# Stepwise edits to a nanobody against a Fretibacterium toxin-antitoxin protein

Target sequence: MMWTVTVMPTAEKQLARIPNPDKGRILAAIVALEDGIEGRDVRPLAGGRDYRLRVGKWRVLMDVDDENLAIYINRVGPRGDVYK

Starting nanobody (VHH): QVQLVESGGGLVQAGGSLKVSCAASGRTSSLVITAWFRQAPGKEREFVSGIVRQVLTIYADSVKGRFTISRDNTKNTVSLQMDSLKPEDTAVYYCAATSSTTLRTRRVSQYDYWGQGTQVTVSS

Backbone model:
């Protein structure tokens, strides 16, 4: 089952500032979400549809909409900074 | 307003190599994904390879290890080096691109801009 994955404006800016090879690793993990979140290093956050994807030292915050098969990438950053 | 023009197609014997290129012009700085698709007679257009945000290369399973996608930012050109070619690789190869931040990387509907295609024929 195929999901639509959208990188939101804030996450785009954050991702653009991350140097390779980490940018590439994060992008690979984000592209893989087109196949869904099952089997990936994803944990729910308190309340709602918010989830965290882990990619090494980086965190990807996302909104997972099961009804519409859509994932919205809201923030990308290091563990300590991403939740602001 | 992006225009894509493919080149480099031709006839090659099985086991041989061929390089196809895609020159992009217009507002190319906004492009997020550039990809190659191919279409054999009587079949649907299928994903071959792509570059996401100028960094991540992806490949269809059927071409991994044989095809290499690359990009020259100074010339706005994306190329596909095709090695160890097989008759089943025979198809029209299309360059495609999008400025959308929505990722359906292997889906034809994701791509807003298309080239005219270049024929690749692999004889046995």
């Amino acid at each position: 089952m195929m999901w639509t994955v959208t990188v939101m404006p804030t996450a785009e800016k954050q991702l653009a500032r991350i140097p390779n090879p980490d940018k590439g690793r994060i992008l690979a993990a984000i592209v893989a979400l087109e196949d869904g979140i099952e089997g990936r290093d994803v944990r729910p956050l308190a309340g709602g549809r918010d989830y965290r994807l882990r990619v090494g030292k980086w965190r990807v915050l996302m909104d997972v909409d099961d009804e519409n098969l859509a994932i919205y990438i809201n923030r990308v950053g290091p563990r300590g900074d991403v939740y602001k | 307003q992006v225009q894509l023009v493919e080149s480099g197609g031709g006839l090659v014997q099985a086991g041989g190599s061929l390089k196809v290129s895609c020159a992009a012009s217009g507002r190319t700085s906004s492009l997020v994904i550039t990809a190659w698709f191919r279409q054999a007679p009587g079949k649907e257009r299928e994903f071959v390879s792509g570059i996401v945000r100028q960094v991540l290369t992806i490949y269809a399973d059927s071409v991994k290890g044989r095809f290499t996608i690359s990009r020259d930012n100074t010339k706005n050109t994306v190329s596909l080096q095709m090695d160890s070619l097989k008759p089943e690789d025979t198809a029209v190869y299309y360059c495609a691109a999008t400025s959308s931040t929505t990722l359906r990387t292997r889906r034809v509907s994701q791509y807003d801009y298309w080239g005219q295609g270049t024929q690749v024929t692999v004889s046995s």

The target is the cytotoxic translational repressor of a toxin-antitoxin stability system from Fretibacterium. Every binding outcome below is a prediction drawn from a modeled interface, and neither structures nor outcomes are measured. Numbering is sequential along each chain and follows no antibody scheme; the target residues discussed lie between 2 and 34, the binder residues between 52 and 107.

The site combines a strand, Thr4 to Val7, with a helical surface that includes Glu12, Leu27, Ala28, Ile30, Val31 and Glu34. In the starting design, the binder's CDR3 pairs with the strand through backbone hydrogen bonds from Thr101 to Val7 and from Leu103 to Val5. Its CDR2 meets the helices through Arg53 and Leu56. Each step edits the baseline, meaning the best design so far.

## Step 1: I58L

Applied to the starting design, I58L is predicted to be binding-neutral. Ile58 in CDR2 has no steady contact with the target, whereas its isomer leucine reaches Val31. Binder Thr105 meanwhile stops packing against Glu34, which may offset the added contact. The edit is not kept.

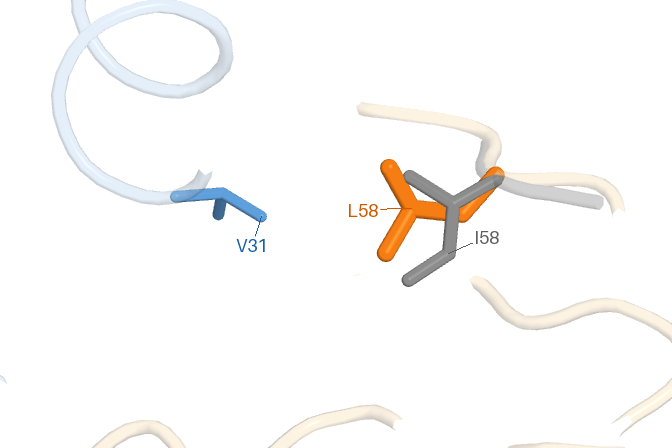
I58L beside target Val31, with the old side chain in gray, the new one in orange and target residues in blue. Only one of the repeated predictions is pictured each time, with dashes for its possible hydrogen bonds; the discussion ignores those that don't recur across predictions.

## Step 2: L103V

Per the model, L103V probably leaves recognition of the target intact. Valine keeps this CDR3 position's backbone bond and packing with target Val5, and also touches Val31 and Glu34. However, binder Arg104 loses its hydrogen bond to Thr4, and Thr105 its packing on Glu34. The exchange appears even, and the baseline stands.

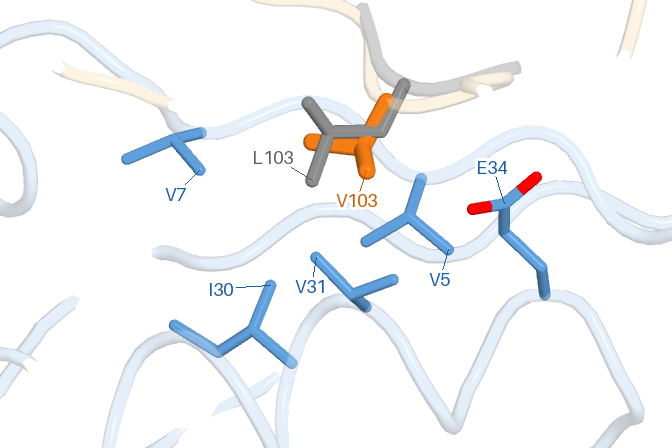
L103V among target Val5, Val7, Ile30, Val31 and Glu34.

## Step 3: Q54G and R107A

On the computed evidence, Q54G with R107A makes little difference to binding. Neither glutamine nor glycine at CDR2 position 54 steadily contacts the target. Shortening Arg107 in CDR3 removes its contact with Met2, and the bond from Arg104 to Thr4 also disappears. These contacts seem dispensable, unless the two edits compensate for each other. Neither edit is carried forward.

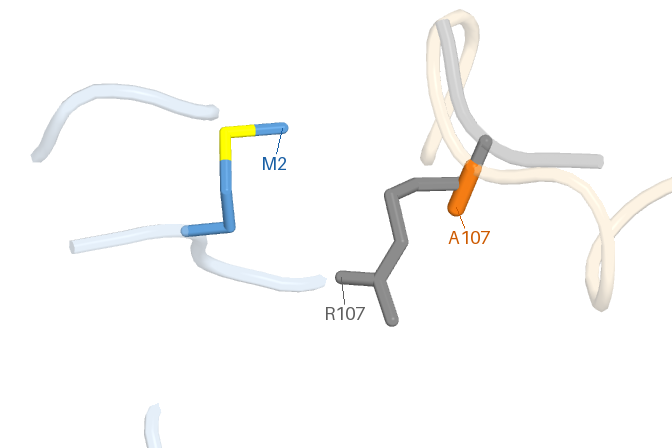
R107A next to target Met2.

## Step 4: T101N and L103F

The T101N/L103F variant shows improved predicted binding. Asn101 retains the backbone pairing with target Val7, but trades threonine's additional bond to that backbone, and its packing on Glu12, for a hydrogen bond to Glu12.

Phe103 keeps the backbone bond to Val5 while its packing shifts from Val5 to Val7, Ile30 and Val31. The larger ring plausibly fills a hydrophobic space between strand and helix, although this step cannot separate the two contributions. Both edits enter the baseline.

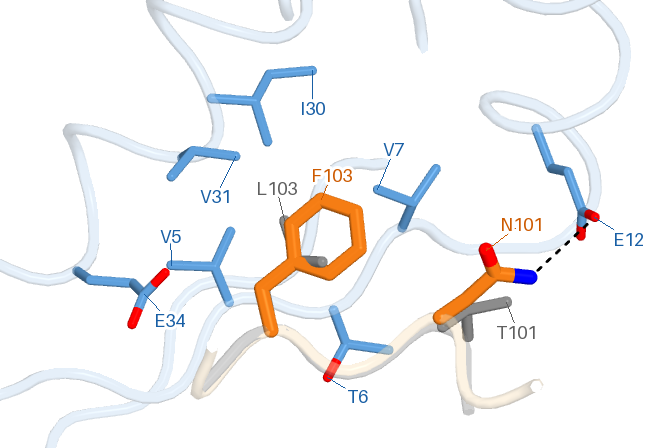
L103F and T101N with target Val5, Thr6, Val7, Glu12, Ile30, Val31 and Glu34.

## Step 5: L56I and F103S

For L56I with F103S, the computed verdict is a large loss of binding. In the baseline, Leu56 covers target Leu27, Ala28 and Val31, next to the patch occupied by Phe103. The variant cannot be placed reliably on the target, so its contacts are unknown. Replacing an aromatic ring with small, polar serine is a likely cause, but isoleucine's different branching may contribute. Both edits are discarded.

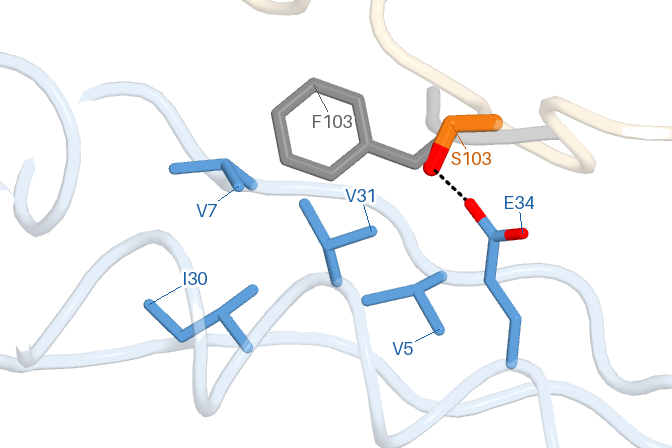
F103S with target Val5, Val7, Ile30, Val31 and Glu34.

## Step 6: R53Y

Introducing R53Y is expected to raise binding to the target. Arg53 forms a salt bridge with target Glu12 and rests on Leu27. Tyrosine hydrogen-bonds to Glu12 and packs against both residues, while binder Val55 loses contact with Asn20. A rigid ring with a polar tip may suit this mixed surface better than a flexible charged chain, which is costly to remove from water. R53Y joins the baseline.

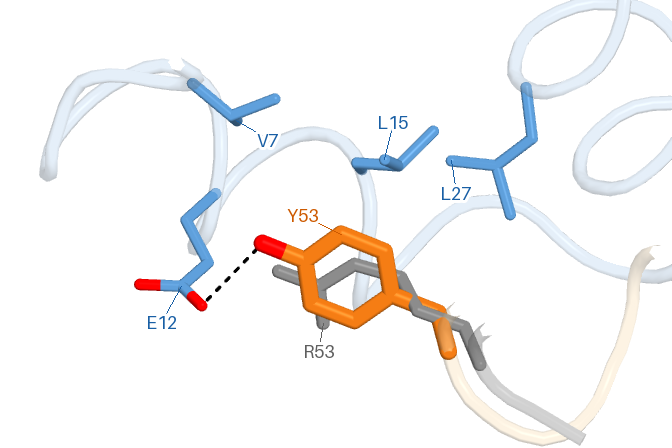
R53Y near target Val7, Glu12, Leu15 and Leu27.

## Step 7: Y53L and N101S

Applied to the baseline, Y53L with N101S strongly disfavors modeled binding. Leu53 still touches target Leu27 but loses both the hydrogen bond and the packing with Glu12. Ser101 preserves the pairing with Val7 and adds a bond to its backbone. The visible losses thus lie at position 53, which suggests, without proving, that engaging Glu12 matters. The baseline is unchanged.

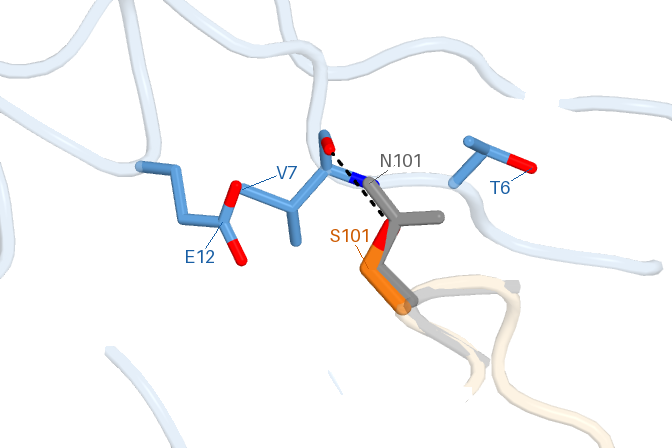
N101S beside target Thr6, Val7 and Glu12.

## Step 8: T102I and R106K

Per the model, T102I with R106K probably impairs recognition of the target. Thr102 in CDR3 packs against target Thr4 and hydrogen-bonds to Thr6; isoleucine, having no hydroxyl, merely rests on Thr6. Lys106 gives up the marginal contact that arginine makes with Glu34. The missing hydrogen bond is the more apparent explanation, and neither edit is kept.

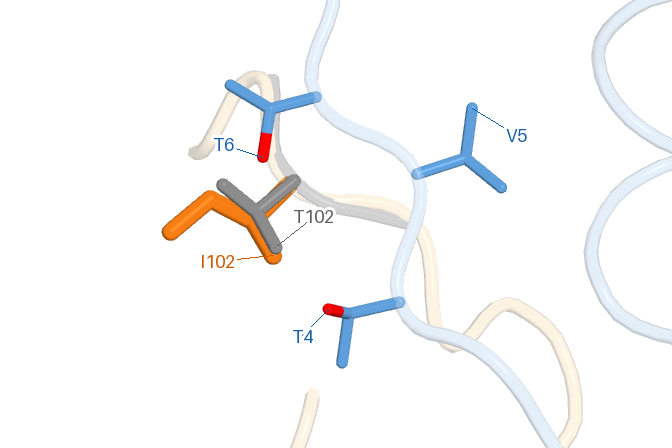
T102I along target Thr4, Val5 and Thr6.

## Step 9: F103Y

On the computed evidence, F103Y is a large loss for binding. Tyrosine retains the backbone bond to target Val5 and the packing on Val7, Ile30 and Val31, and additionally reaches Glu34. No lost contact explains the result. Since the only chemical difference is a hydroxyl, that group may be crowded or buried without a good hydrogen-bond partner. Phe103 stays.

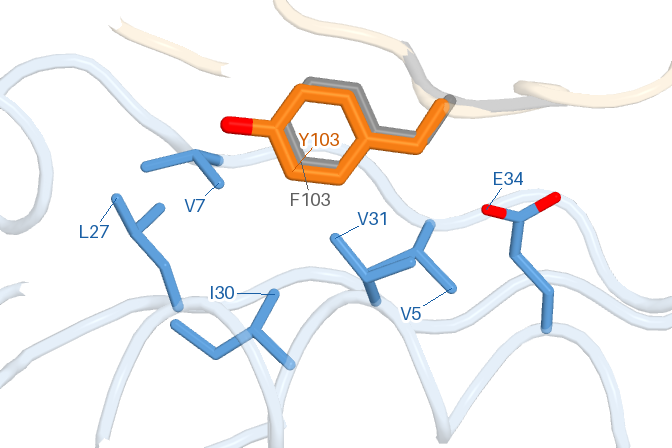
F103Y among target Val5, Val7, Leu27, Ile30, Val31 and Glu34.

## Step 10: N101F and T105K

The N101F/T105K variant shows greatly reduced predicted binding. Phe101 keeps the backbone pairing and adds packing on target Val7 and Glu12. In the same loop, Lys105 retains the backbone bond to Glu34, replaces threonine's other contacts there with a salt bridge, and touches Val31. Binder Arg104 gains a backbone bond to Glu34, while Val52 leaves Val31.

These contacts do not readily account for the loss, though two bulkier side chains might strain the loop. Both edits are dropped.

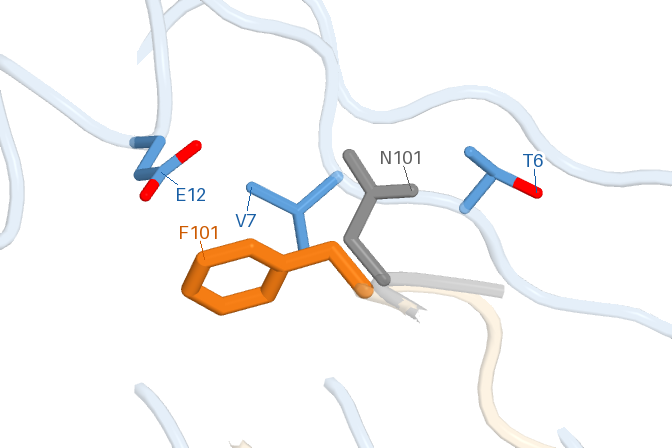
N101F beside target Thr6, Val7 and Glu12.

## Step 11: T102N and R107Y

For T102N with R107Y, the computed verdict is a loss of binding. Asn102 reproduces threonine's contacts with target Thr4 and Thr6, and Tyr107 lies against Met2 as arginine does. Binder Arg104 switches from packing on Thr4 to hydrogen bonding with it. Such similar contacts leave the decline unexplained, and the baseline stands.

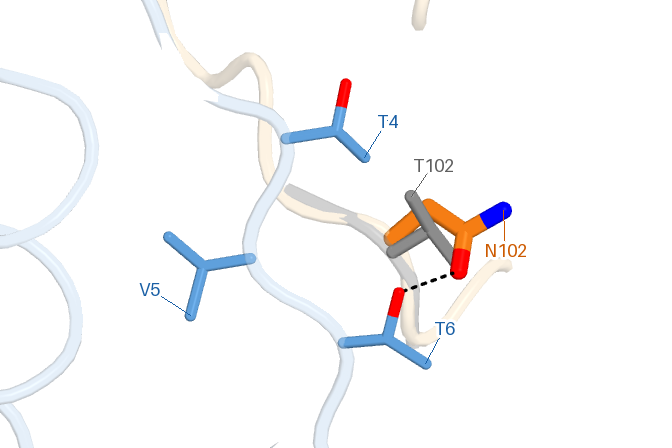
T102N along target Thr4, Val5 and Thr6.

## Step 12: Y53R and T102Y

Introducing Y53R with T102Y is expected to lower binding sharply. Arg53 recovers the salt bridge with target Glu12 but gives up tyrosine's packing there, undoing step 6. Tyr102 covers Thr4 and Thr6 without the hydrogen bond to Thr6, and binder Val52 loses contact with Val31. Both edits plausibly contribute, and neither is retained.

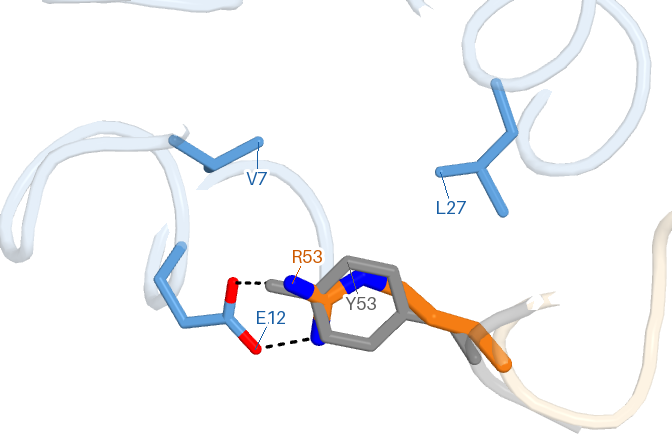
Y53R near target Val7, Glu12 and Leu27.

## Step 13: L56F and T102V

Applied to the baseline, L56F with T102V strongly disfavors predicted binding. Phe56 contacts target Leu27, Ala28 and Val31, just as leucine does. Val102 resembles threonine in shape but has a methyl in place of the hydroxyl; it packs on Thr6, losing the hydrogen bond and the Thr4 contact. Together with step 8, this points toward position 102, although neither step isolates it. The pair is discarded.

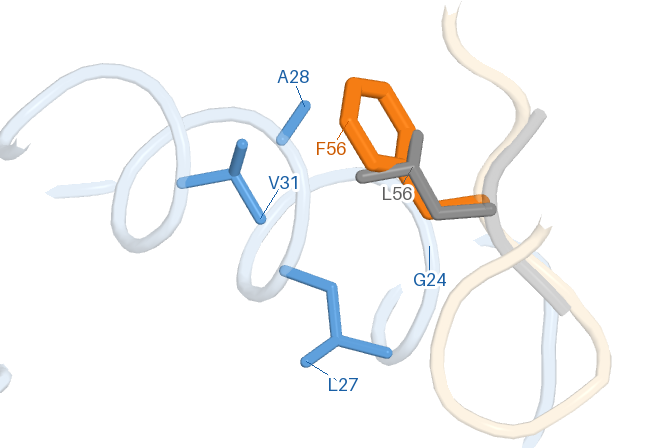
L56F facing target Gly24, Leu27, Ala28 and Val31.

## Step 14: L56A and N101T

Per the model, L56A with N101T probably leaves recognition intact. Ala56 reaches only target Leu27, but its CDR2 neighbors take up some of the helix surface, with Val55 on Gly24 and Ile58 on Val31. Thr101 restores the additional bond to the Val7 backbone. These gains may balance the loss of leucine's bulk. The baseline does not change.

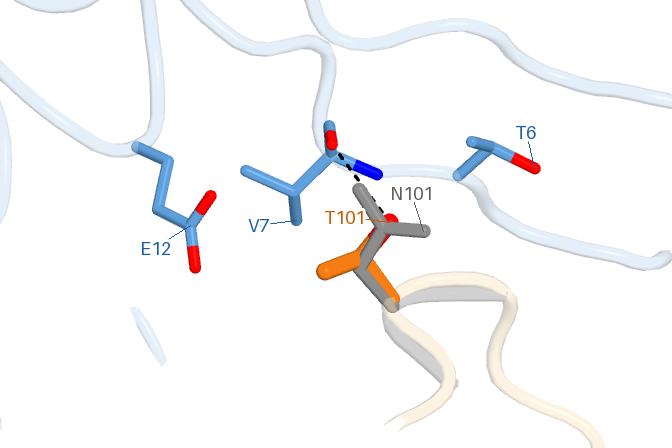
N101T beside target Thr6, Val7 and Glu12.

## Step 15: L56F and F103L

On the computed evidence, L56F with F103L is neutral for binding. Phe56 again keeps leucine's helix contacts. Leu103 holds the backbone bond and packs on target Val5 and Val7 without reaching Ile30 or Val31, while binder Tyr53 gains contact with Val7.

Leucine therefore appears adequate at 103 in this setting, which cautions against crediting step 4 to phenylalanine alone. The tolerance of Phe56 here also adds to the suspicion on T102V in step 13. Neither edit is adopted.

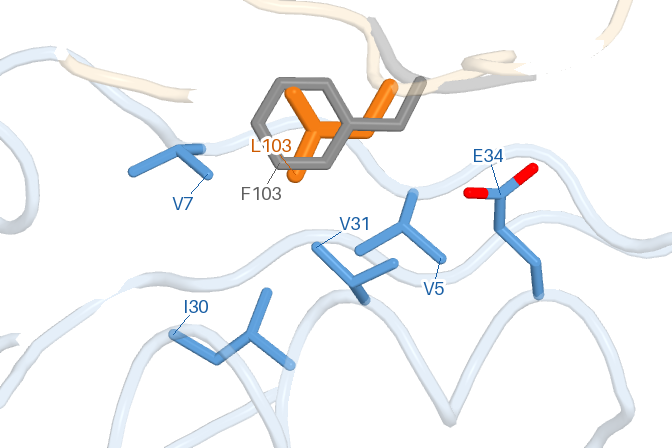
F103L among target Val5, Val7, Ile30, Val31 and Glu34.

## Step 16: Q54G and N101T

The Q54G/N101T variant shows improved predicted binding. Where Asn101 offers only backbone pairing with target Val7 in this baseline, threonine adds a further bond to that backbone and packs against the residue. Position 54 still makes no steady contact, and binder Val52 no longer touches Val31.

Threonine may secure the strand pairing, and glycine's flexibility may help CDR2 settle. Each edit has appeared in a neutral pair (steps 3 and 14), so neither can take sole credit. Both enter the baseline.

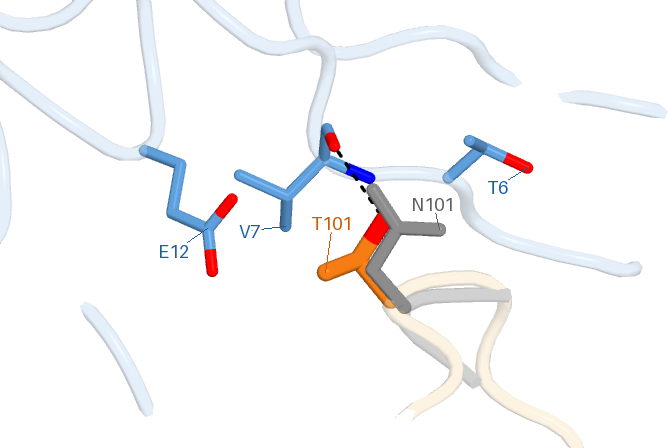
N101T with target Thr6, Val7 and Glu12.

## Step 17: L56Q and R107H

For L56Q with R107H, the computed verdict is a loss of binding. Gln56 stays on target Leu27 and Ala28 but loses Val31, which binder Ile58 now touches. His107 only grazes Met2, where arginine packs against it. A polar amide is probably a poor match for the nonpolar helix face, though the reduced Met2 contact may also count. The edits are not kept.

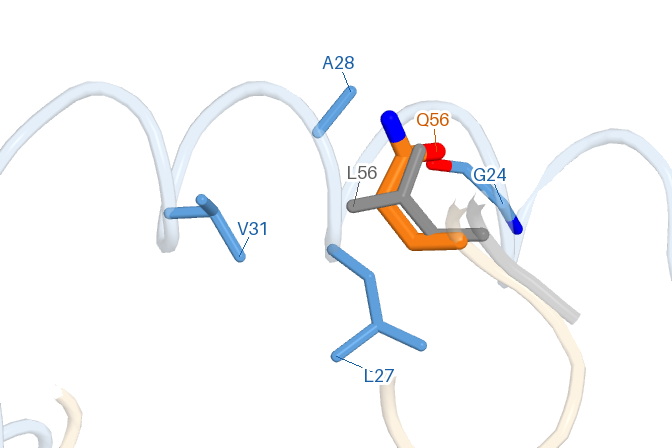
L56Q facing target Gly24, Leu27, Ala28 and Val31.

## Step 18: F103A and R107Y

Introducing F103A with R107Y is expected to lower binding sharply. No dependable arrangement of the complex emerges, so new contacts cannot be assigned. Alanine is presumably too short to replace the ring against target Val7, Ile30 and Val31, echoing serine in step 5. Tyr107 preserves the Met2 contact in step 11, making F103A the likelier main cause. The baseline stands.

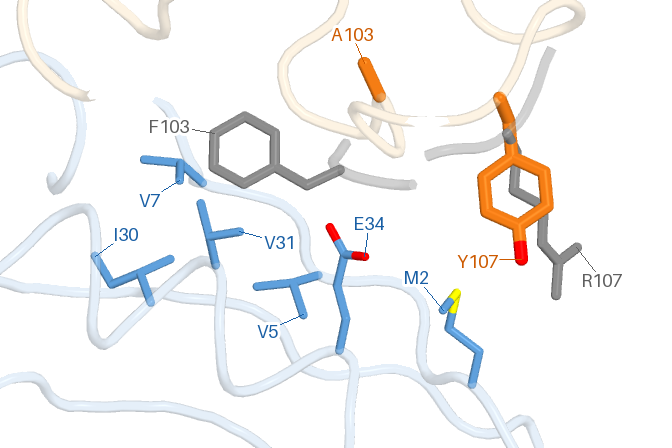
F103A and R107Y with target Met2, Val5, Val7, Ile30, Val31 and Glu34.

## Step 19: Y53R and F103E

Applied to the baseline, Y53R with F103E strongly disfavors modeled binding. Arg53 again exchanges tyrosine's contacts with target Glu12 for a salt bridge. Glu103 keeps its backbone bond but leaves Val7, Ile30 and Val31 to lie against Val5 and Glu34, bringing like charges together. Binder Thr105 loses its packing on Glu34, while Arg104 gains a bond to Thr4. Repulsion and lost hydrophobic contact probably compound the cost of removing Tyr53. Both edits are discarded.

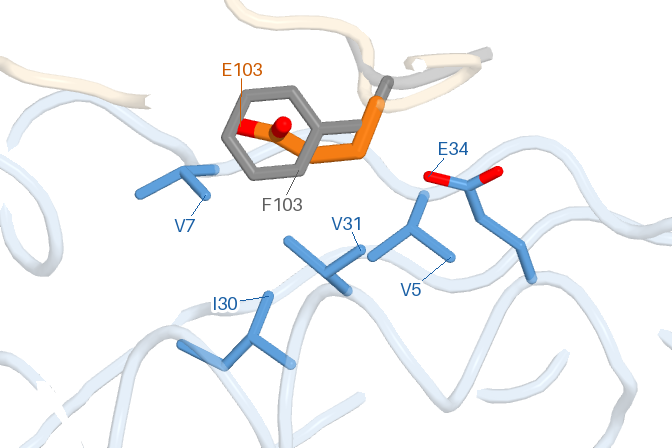
F103E among target Val5, Val7, Ile30, Val31 and Glu34.

## The final design: R53Y, Q54G and L103F

The best design is the baseline from step 16, in which position 101 has returned to its original threonine. It is predicted to bind far better than the starting nanobody, and its interface is modeled with confidence.

Final sequence: QVQLVESGGGLVQAGGSLKVSCAASGRTSSLVITAWFRQAPGKEREFVSGIVYGVLTIYADSVKGRFTISRDNTKNTVSLQMDSLKPEDTAVYYCAATSSTTFRTRRVSQYDYWGQGTQVTVSS

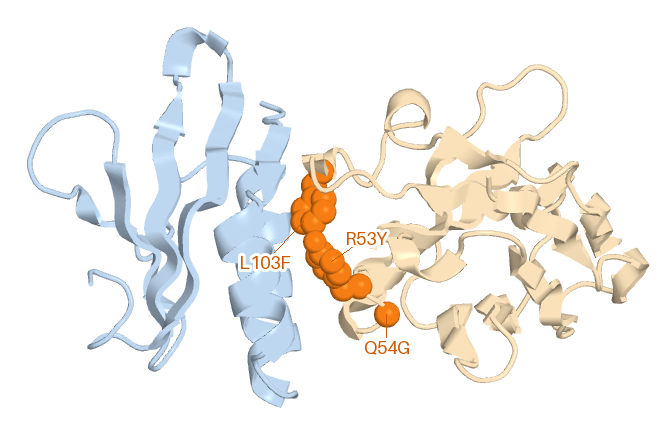
The whole final complex, with the target in pale blue, the binder in pale orange and side chains that differ from the start as orange spheres.

## What the predictions favor at this site

The predictions favor a CDR3 that pairs with the target strand through the backbones of positions 101 and 103, with a hydrophobic side chain at 103. Phenylalanine there spans target Val7, Ile30 and Val31, while leucine and valine are tolerated in some settings. Small hydroxyl-bearing residues suit the nearby binder positions: Thr101 bonds to the Val7 backbone, Thr102 to Thr6 and Thr105 to Glu34.

In CDR2, the clearest preference is tyrosine over arginine at 53, against target Glu12 and Leu27. Position 56 appears to favor a nonpolar residue on the helix face, with latitude in size. Gly54 makes no steady contact, and its separate value is unresolved.

The predictions argue against very small, polar or acidic residues at 103, where even tyrosine is costly. They also discourage replacing Thr102, placing leucine at 53 or glutamine at 56, and enlarging 101 and 105 together, although these latter cautions rest on paired edits.